A binder at this site had to cover nonpolar side chains, accommodate the charges at their margins, and satisfy the backbone of an exposed strand edge. The target was a DUF3889 domain-containing protein from Bacillaceae, possibly one domain of it, and the binder was an 85-residue minibinder. All structures and binding outcomes here were computed, with no measured affinities behind them.

Target sequence: MKKYFVSFMLMLALFINFQELGHAQQADYEKYGRIAMAVVKADFPNDPVRDYEYLGRKKIDNTKVEDGFRFKVQENNQLFFVTIRVNHDLTNNKLLSLTVEAQKQ

Starting binder sequence: EKRKVYIKVSKPGVTDKEFLKLAIVRAMLRQLGLIKSGTISYDEKEKALYVEAEVDANEDLDEALKELYEKLANDEDFQKFLEEI

Computed backbone of the complex, before any changes:
């Protein structure tokens, strides 16, 4: 059962990579999703990530955008959300800021 | 009690790799209970990466940050992950 869930998460991550094809503003969000996942795994190394969702891109100004990623993380038998927001510059692809917000119930 | 903690990287290559490295150090500090939360940001004026986090007023994080940063710089698994980004 847990093996299939991990496989499902890997398949879901690949599927998200295909959803934003063909739009220049969205070309890099896959990279930032992988960065966000790495941060979540570092924050919660013993808690499996059961799901994640791309929250979309918010324009900050003409060259800066924010990509949001929400992760469903399992601690023991309870689930909680971790939201990662990544600000980056479209002209040079530099990371500008990253925030981590965990919402436990 | 909350205060900001600033880590100046002596020469930030303005790269995702340096940003991610600091993001992982922040996560390790949180796991150790040394900070509660944090935002990682690049300051264009100072040309430095920094962490804004909540800490106890008397915590000295500089030694811990330096040690964790150096540990990641020597971690082969982390270096392999950086090459894949």
């Amino acid at each position: 059962m847990k093996k299939y869930f991990v496989s499902f998460m890997l398949m879901l991550a690949l599927f998200i990579n295909f959803q934003e094809l063909g739009h220049a503003q969205q070309a890099d969000y896959e990279k930032y999703g992988r960065i966000a996942m790495a941060v979540v795994k570092a924050d919660f190394p013993n808690d499996p990530v059961r799901d994640y969702e791309y929250l979309g891109r918010k324009k900050i100004d003409n060259t800066k955008v924010e990509d949001g990623f929400r992760f469903k993380v399992q601690e023991n038998n309870q689930l909680f959300f971790v939201t990662i927001r990544v600000n980056h510059d479209l002209t040079n692809n530099k990371l500008l800021s990253l925030t981590v917000e965990a919402q436990k119930q | 009690e909350k205060r900001k903690v600033y880590i100046k990287v002596s020469k930030p290559g303005v790269t995702d790799k340096e940003f991610l490295k600091l993001a992982i150090v922040r996560a390790m500090l949180r796991q150790l209970g040394l900070i509660k939360s944090g935002t990682i940001s690049y300051d264009e004026k100072e040309k430095a990466l920094y962490v804004e986090a909540e800490v106890d007023a008397n915590e000295d994080l500089d030694e811990a940050l330096k040690e964790l940063y150096e540990k990641l710089a020597n971690d082969e698994d982390f270096q392999k992950f950086l090459e894949e980004i």

One side of the site was a target helix carrying Lys31, Ile35, Ala38, Val39, Ala42 and Asp43, followed by a loop with Phe44 and Pro45. The other ran from target Lys94 and Leu95 into a strand spanning Leu96 to Val100. The starting binder laid its first helix across both, paired its second strand with the target strand through Ile40 and Tyr42, and reached the target helix with Phe81 and Ile85. Each candidate made one change to the best design so far and was compared with that design.

Predicted binding affinity following R26E turned out far lower. Arg26, in the binder's first helix, had formed a salt bridge with target Asp43 and packed against target Val100. The glutamate variant had no reliable bound model. Reversing the charge probably replaced an attraction to Asp43 with repulsion between carboxylates, and the change was dropped.

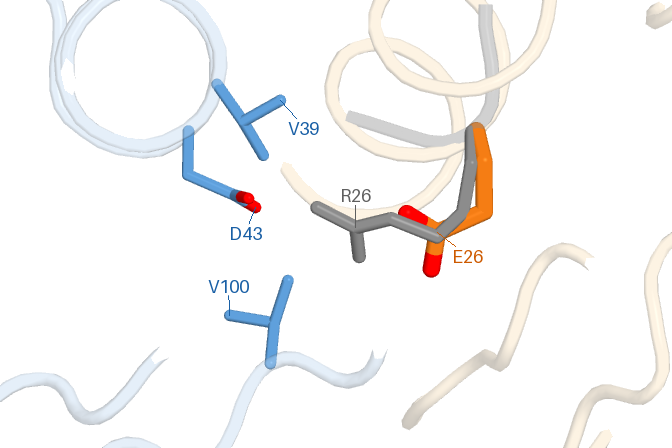
Close-up of R26E laid onto the earlier pose, with the old side chain in gray, the new one in orange, and target Val39, Asp43 and Val100 in blue. Dashes in these pictures mark polar contacts in a single prediction; the discussion ignores those that don't recur across predictions.

When I85K was made in the starting binder, predicted binding went down sharply. Ile85, the binder's C-terminal residue, had rested against target Lys31 and Ile35, whereas with lysine no convincing complex emerged. A positive charge would be poorly suited to a spot between a hydrocarbon side chain and another lysine, which may explain the loss. Isoleucine was retained.

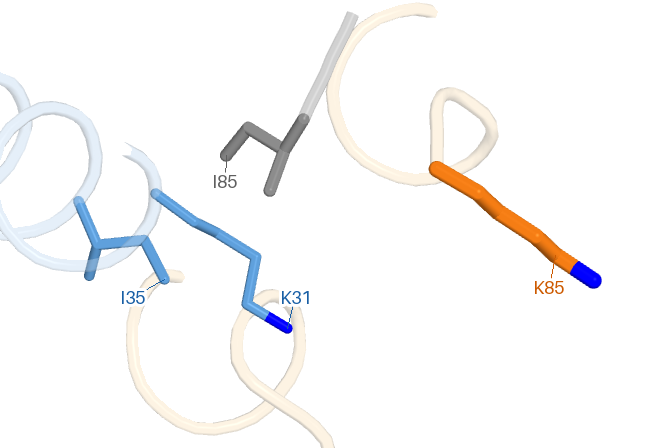
Close-up of I85K laid onto the earlier pose, with target Lys31 and Ile35.

For the D16Y variant, the interface was predicted to bind worse. Asp16, in the binder's first helix, had touched target Lys31 and Leu95 and formed a salt bridge with the lysine. Tyrosine kept the packing and also reached target Ile35, but the salt bridge disappeared, as did the contact of binder Gln31 with target Asp43. The added surface apparently did not repay the lost charge pair, so the starting design stood.

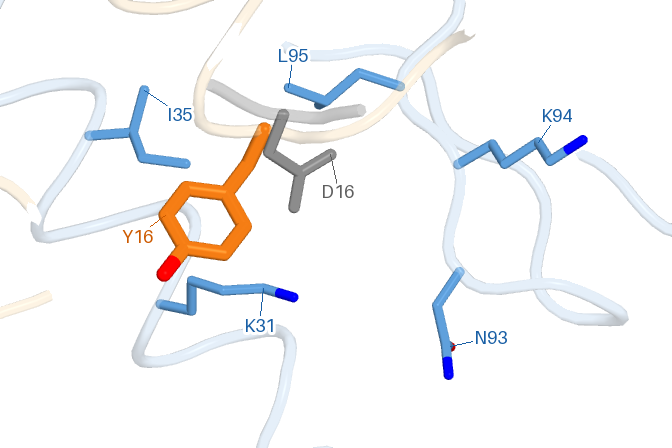
Close-up of D16Y with target Lys31, Ile35, Lys94 and Leu95.

The affinity prediction for Y6R was an improvement over the best design so far. Position 6 lay in the binder's first strand, and neither tyrosine nor arginine contacted the target consistently. Elsewhere, binder Ile24 gained packing against target Ala38, and binder Tyr42 against target Lys94 and Leu96. The effect was presumably indirect, although the contacts did not reveal how it arose. Y6R was carried forward.

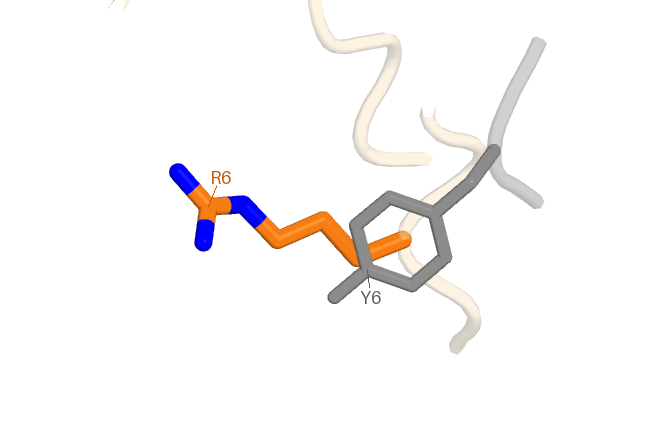
Close-up of Y6R, with the old binder laid onto the new pose and no target residue near enough to be drawn.

With S41T in place, predicted binding rose. In the binder's second strand, serine and threonine alike only grazed target Leu96 and Ser97, but a backbone hydrogen bond appeared between binder Gly38 and target Val100. Threonine is β-branched and favors extended conformations, so it may have steadied the strand and helped lengthen its pairing with the target. The best design so far now contained Y6R+S41T.

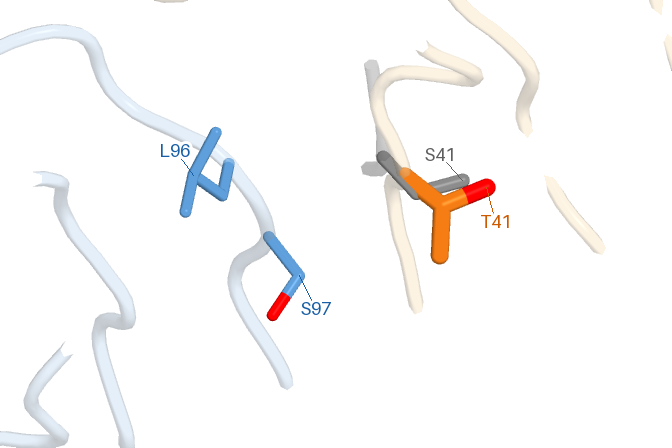
Close-up of S41T with target Leu96 and Ser97.

Binding affinity following E83D was predicted to be much lower. Neither acid at this position in the binder's third helix made a persistent target contact. Nevertheless, binder Ile24 lost its packing on target Ala38 and Val39, and the bond from binder Gly38 to target Val100 was absent. Aspartate is a poorer helix former than glutamate and may have unsettled the end of the binder that carried Phe81 and Ile85. The change was not kept.

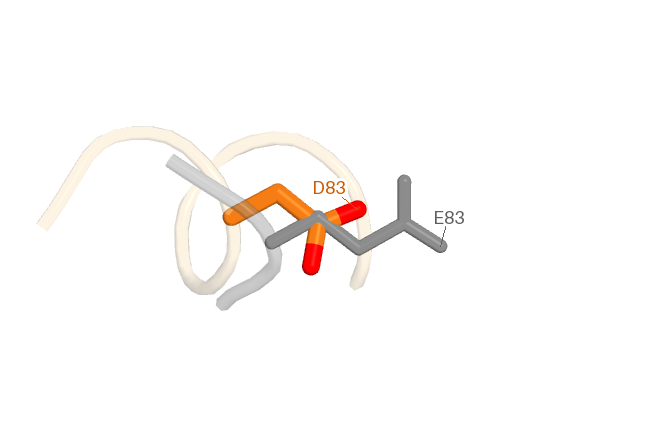
Close-up of E83D, with the old binder laid onto the new pose and no target residue within drawing range.

Making F19Y in this binder sent predicted binding steeply down. From the binder's first helix, Phe19 had packed along target Leu95, Leu96, Ser97 and Leu98, while the tyrosine variant could not be placed with confidence. The ring probably occupied a close-fitting, largely nonpolar space with no room or hydrogen-bonding partner for an added hydroxyl. Phenylalanine stayed.

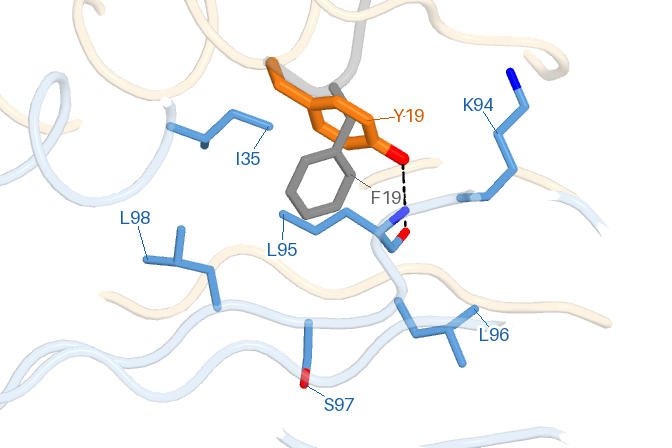
Close-up of F19Y with target Ile35 and Lys94 through Leu98.

The E59W variant was predicted to bind the target far worse. Glu59 sat in a binder loop and had no regular contact with the target, yet replacing it left no dependable bound arrangement. The contacts did not explain this result. Exchanging a charged loop residue for a bulky aromatic one might have disturbed the binder's own fold, and the change was discarded.

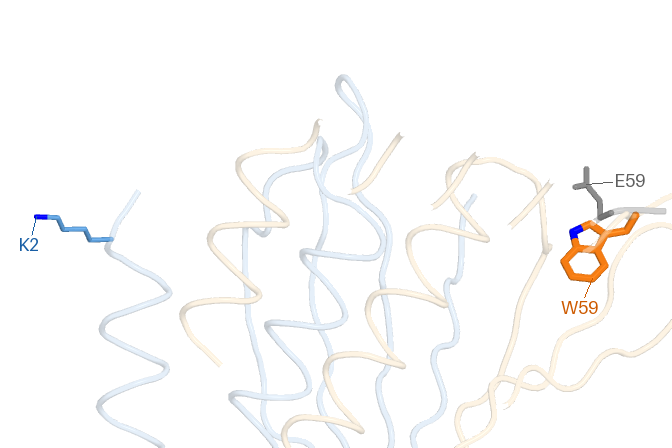
Close-up of E59W with target Lys2.

For R30I, the computed affinity showed a large decline from the best design so far. Arg30, in the binder's first helix, had packed against target Asp43, formed a salt bridge with its side chain and hydrogen-bonded to its backbone. Isoleucine can supply neither polar interaction, which probably explains why the variant yielded no credible pose. Arginine was retained.

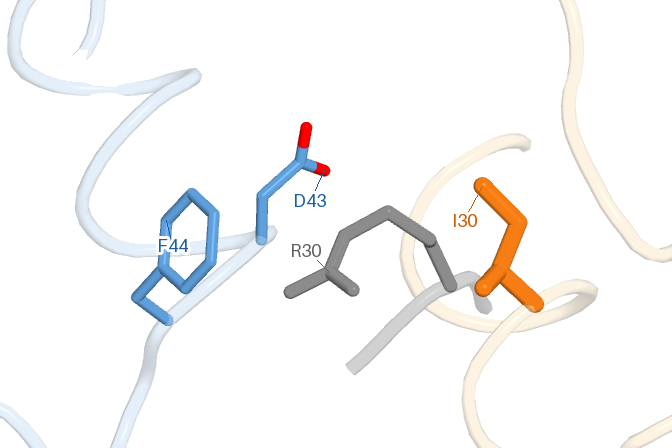
Close-up of R30I with target Asp43 and Phe44.

With L20F in place, predicted binding fell a long way. Leu20, also in the binder's first helix, had only brushed target Ile35, and phenylalanine gave no well-defined complex. The light contact evidently need not have meant spare room: a larger, rigid ring may have crowded the target helix or the binder's own side chains. Leucine remained.

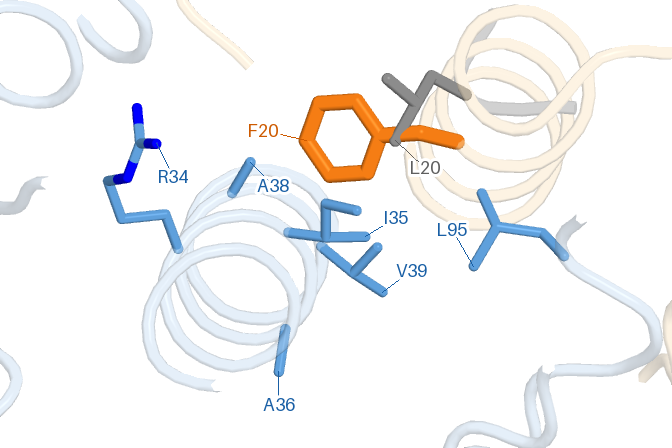
Close-up of L20F laid onto the earlier pose, with target Ile35, Ala38, Val39 and Leu95 among the residues drawn.

Modelled affinity following F19A turned out far lower. Where binder Phe19 had spanned target Leu95 through Leu98, alanine reached only Leu95. Binder Val14, Asp16 and Gly38 also lost contacts with target Lys94, Leu95 and Val100, respectively. New hydrogen bonds, from binder Asp16 to target Tyr32 and from binder Gln31 to the target Asp43 backbone, apparently did not compensate. Together with the tyrosine result, this suggested a space that required both the bulk and the nonpolar character of phenylalanine, which was kept.

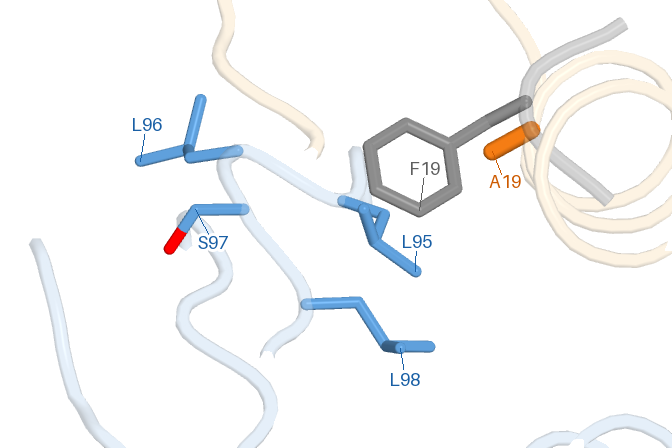
Close-up of F19A with target Leu95, Leu96, Ser97 and Leu98.

When F81R was introduced, predicted binding dropped heavily. Phe81, in the binder's third helix, had packed against target Leu21, Arg34 and Ala38, but arginine held no lasting contact and the binder moved. Binder Thr41 gained packing on target Ser97, while binder Ile24 lost target Ala38 and Val39 and binder Gly38 lost its bond to target Val100. A cation was probably a poor substitute on a nonpolar patch bordered by another arginine. The change was rejected.

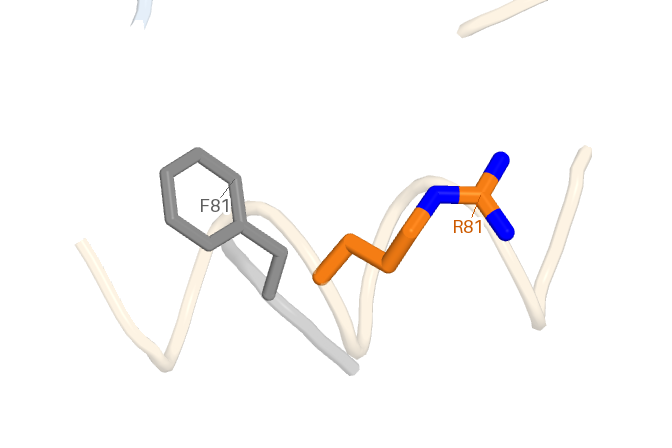
Close-up of F81R, with the old binder laid onto the new pose and no target residue close enough to appear.

For the I40A variant, the modelled interface bound much worse. In the binder's second strand, alanine preserved the backbone hydrogen bond that Ile40 had made with target Leu98. The pose shifted nonetheless, and binder Glu44 lost a salt bridge to target Lys64. The isoleucine side chain may have supported the strand through its β-branching and its packing within the binder, a role the target contacts alone would not show. Isoleucine stayed.

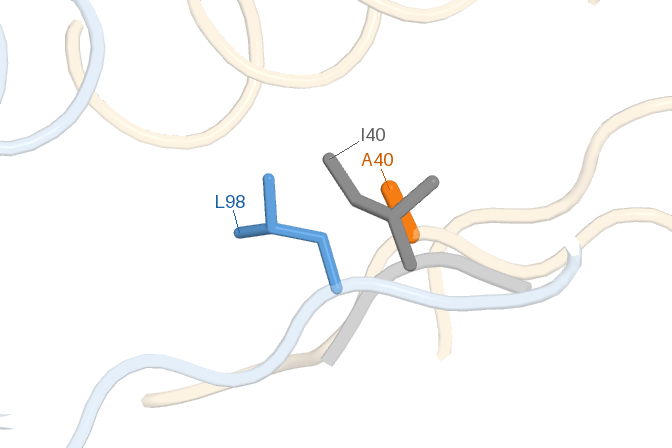
Close-up of I40A with target Leu98, the old binder laid onto the new pose.

Predicted affinity for K71E declined from that of the best design so far. Lys71, in the binder's second helix, had leaned on target Met11, outside the main site. Glutamate made no stable contact, the binder was repositioned, and the bond between binder Gly38 and target Val100 was lost. Lysine's longer hydrocarbon stem may have suited methionine better, though the charge reversal could also have acted within the binder. The change was set aside.

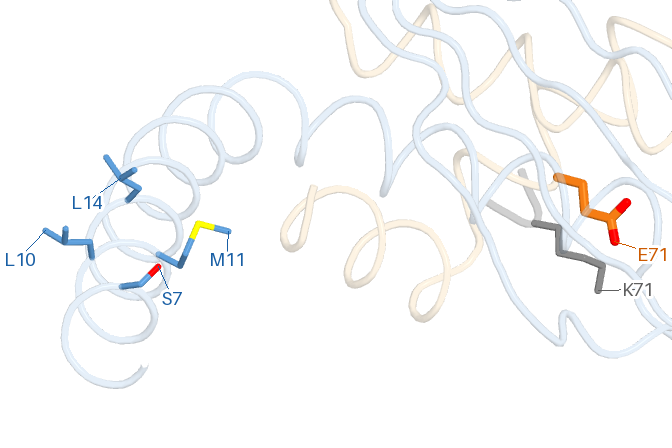
Close-up of K71E with target Ser7, Leu10, Met11 and Leu14.

With Q31N in place, computed binding rose. Glutamine and asparagine at this position in the binder's first helix both packed against target Pro45. Binder Phe81 gained contact with target Ile35, while the salt bridge from binder Glu44 to target Lys64 was lost, suggesting that this pair was dispensable. The shorter amide may have let the binder settle differently against the target helix, but its own contacts gave no clear explanation. The best design so far became Y6R+S41T+Q31N.

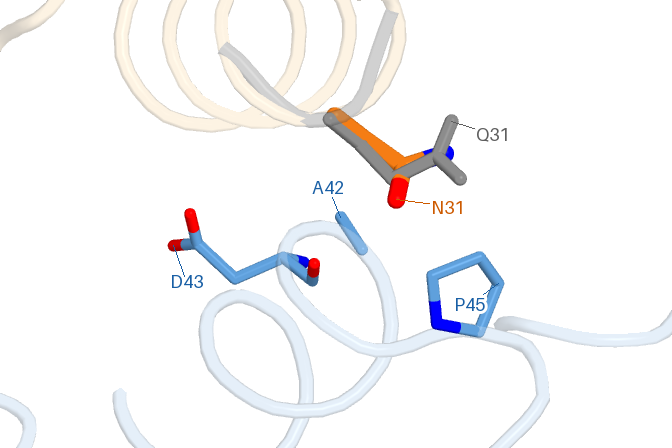
Close-up of Q31N with target Ala42, Asp43 and Pro45, the old binder laid onto the new pose.

Predicted binding affinity following A27G was far lower. Ala27, in the binder's first helix, had fitted against target Ala42 and Asp43, which glycine scarcely reached. The pose changed, and binder Ile24, Gly38 and Phe81 lost contacts with target Val39, Val100 and Ile35, respectively. Removing the methyl group probably both left a gap and made the helix more flexible. Alanine was retained.

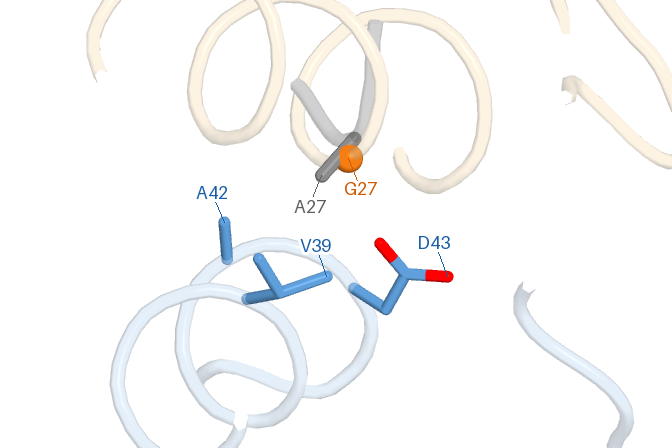
Close-up of A27G with target Val39, Ala42 and Asp43.

When F19Y was made in the binder that now carried Q31N, predicted binding again went far down. The packing of binder Phe19 along target Leu95 through Leu98 gave way to a model with no trustworthy placement. The repeated result supported the inference that this space tolerated a hydroxyl poorly, and the change was not adopted.

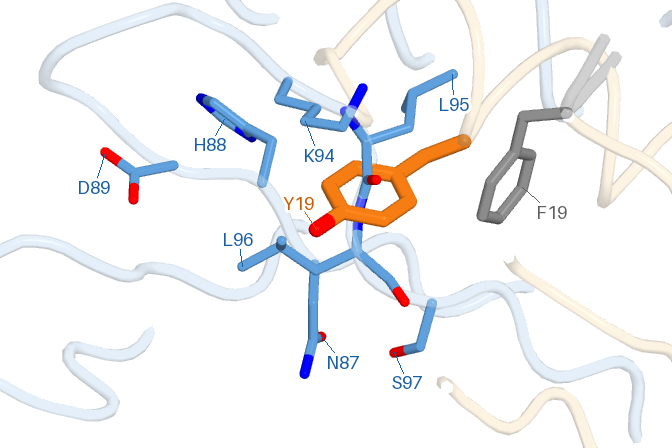
Close-up of F19Y laid onto the earlier pose, with target Lys94 through Ser97 among the residues drawn.

The best design overall was Y6R+S41T+Q31N. It was predicted to bind far better than the starting binder, with a confidently modelled interface.

Final binder sequence: EKRKVRIKVSKPGVTDKEFLKLAIVRAMLRNLGLIKSGTITYDEKEKALYVEAEVDANEDLDEALKELYEKLANDEDFQKFLEEI

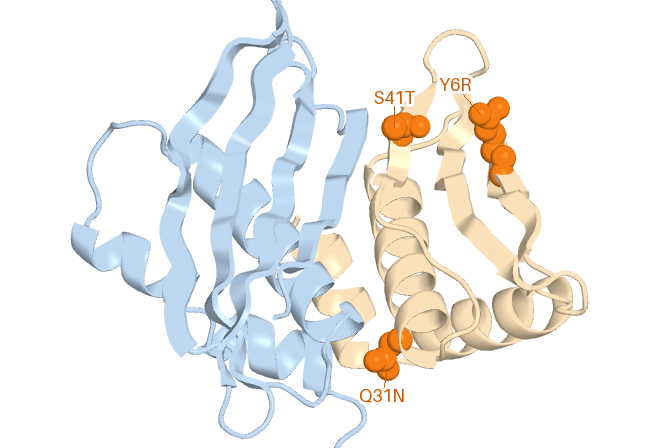
The whole final complex, with the target in pale blue, the binder in pale orange and the side chains that differ from the start as orange spheres.

The predictions favored a closely fitted nonpolar center with complementary charges at its edges. That meant phenylalanine at binder position 19 against target Leu95 through Leu98, with binder Leu20, Ile24, Ala27, Phe81 and Ile85 covering the target helix from Ile35 to Ala42. Target Asp43 was best served by arginines at binder positions 26 and 30, and target Lys31 by aspartate at position 16. Along the target strand, the models favored backbone pairing from binder Gly38, Ile40 and Tyr42, with β-branched side chains at positions 40 and 41. They also preferred the shorter amide at binder position 31, beside target Pro45, and arginine at binder position 6, away from the interface.

The predictions disfavored removing or reversing the charges paired with target Lys31 and Asp43, putting cations at binder positions 81 or 85, adding a hydroxyl at 19 or bulk at 20, and trimming side chains at 19, 27 or 40. Changes at binder positions 59, 71 and 83 were also predicted to weaken binding, so lying outside the main interface did not make a position safe to alter.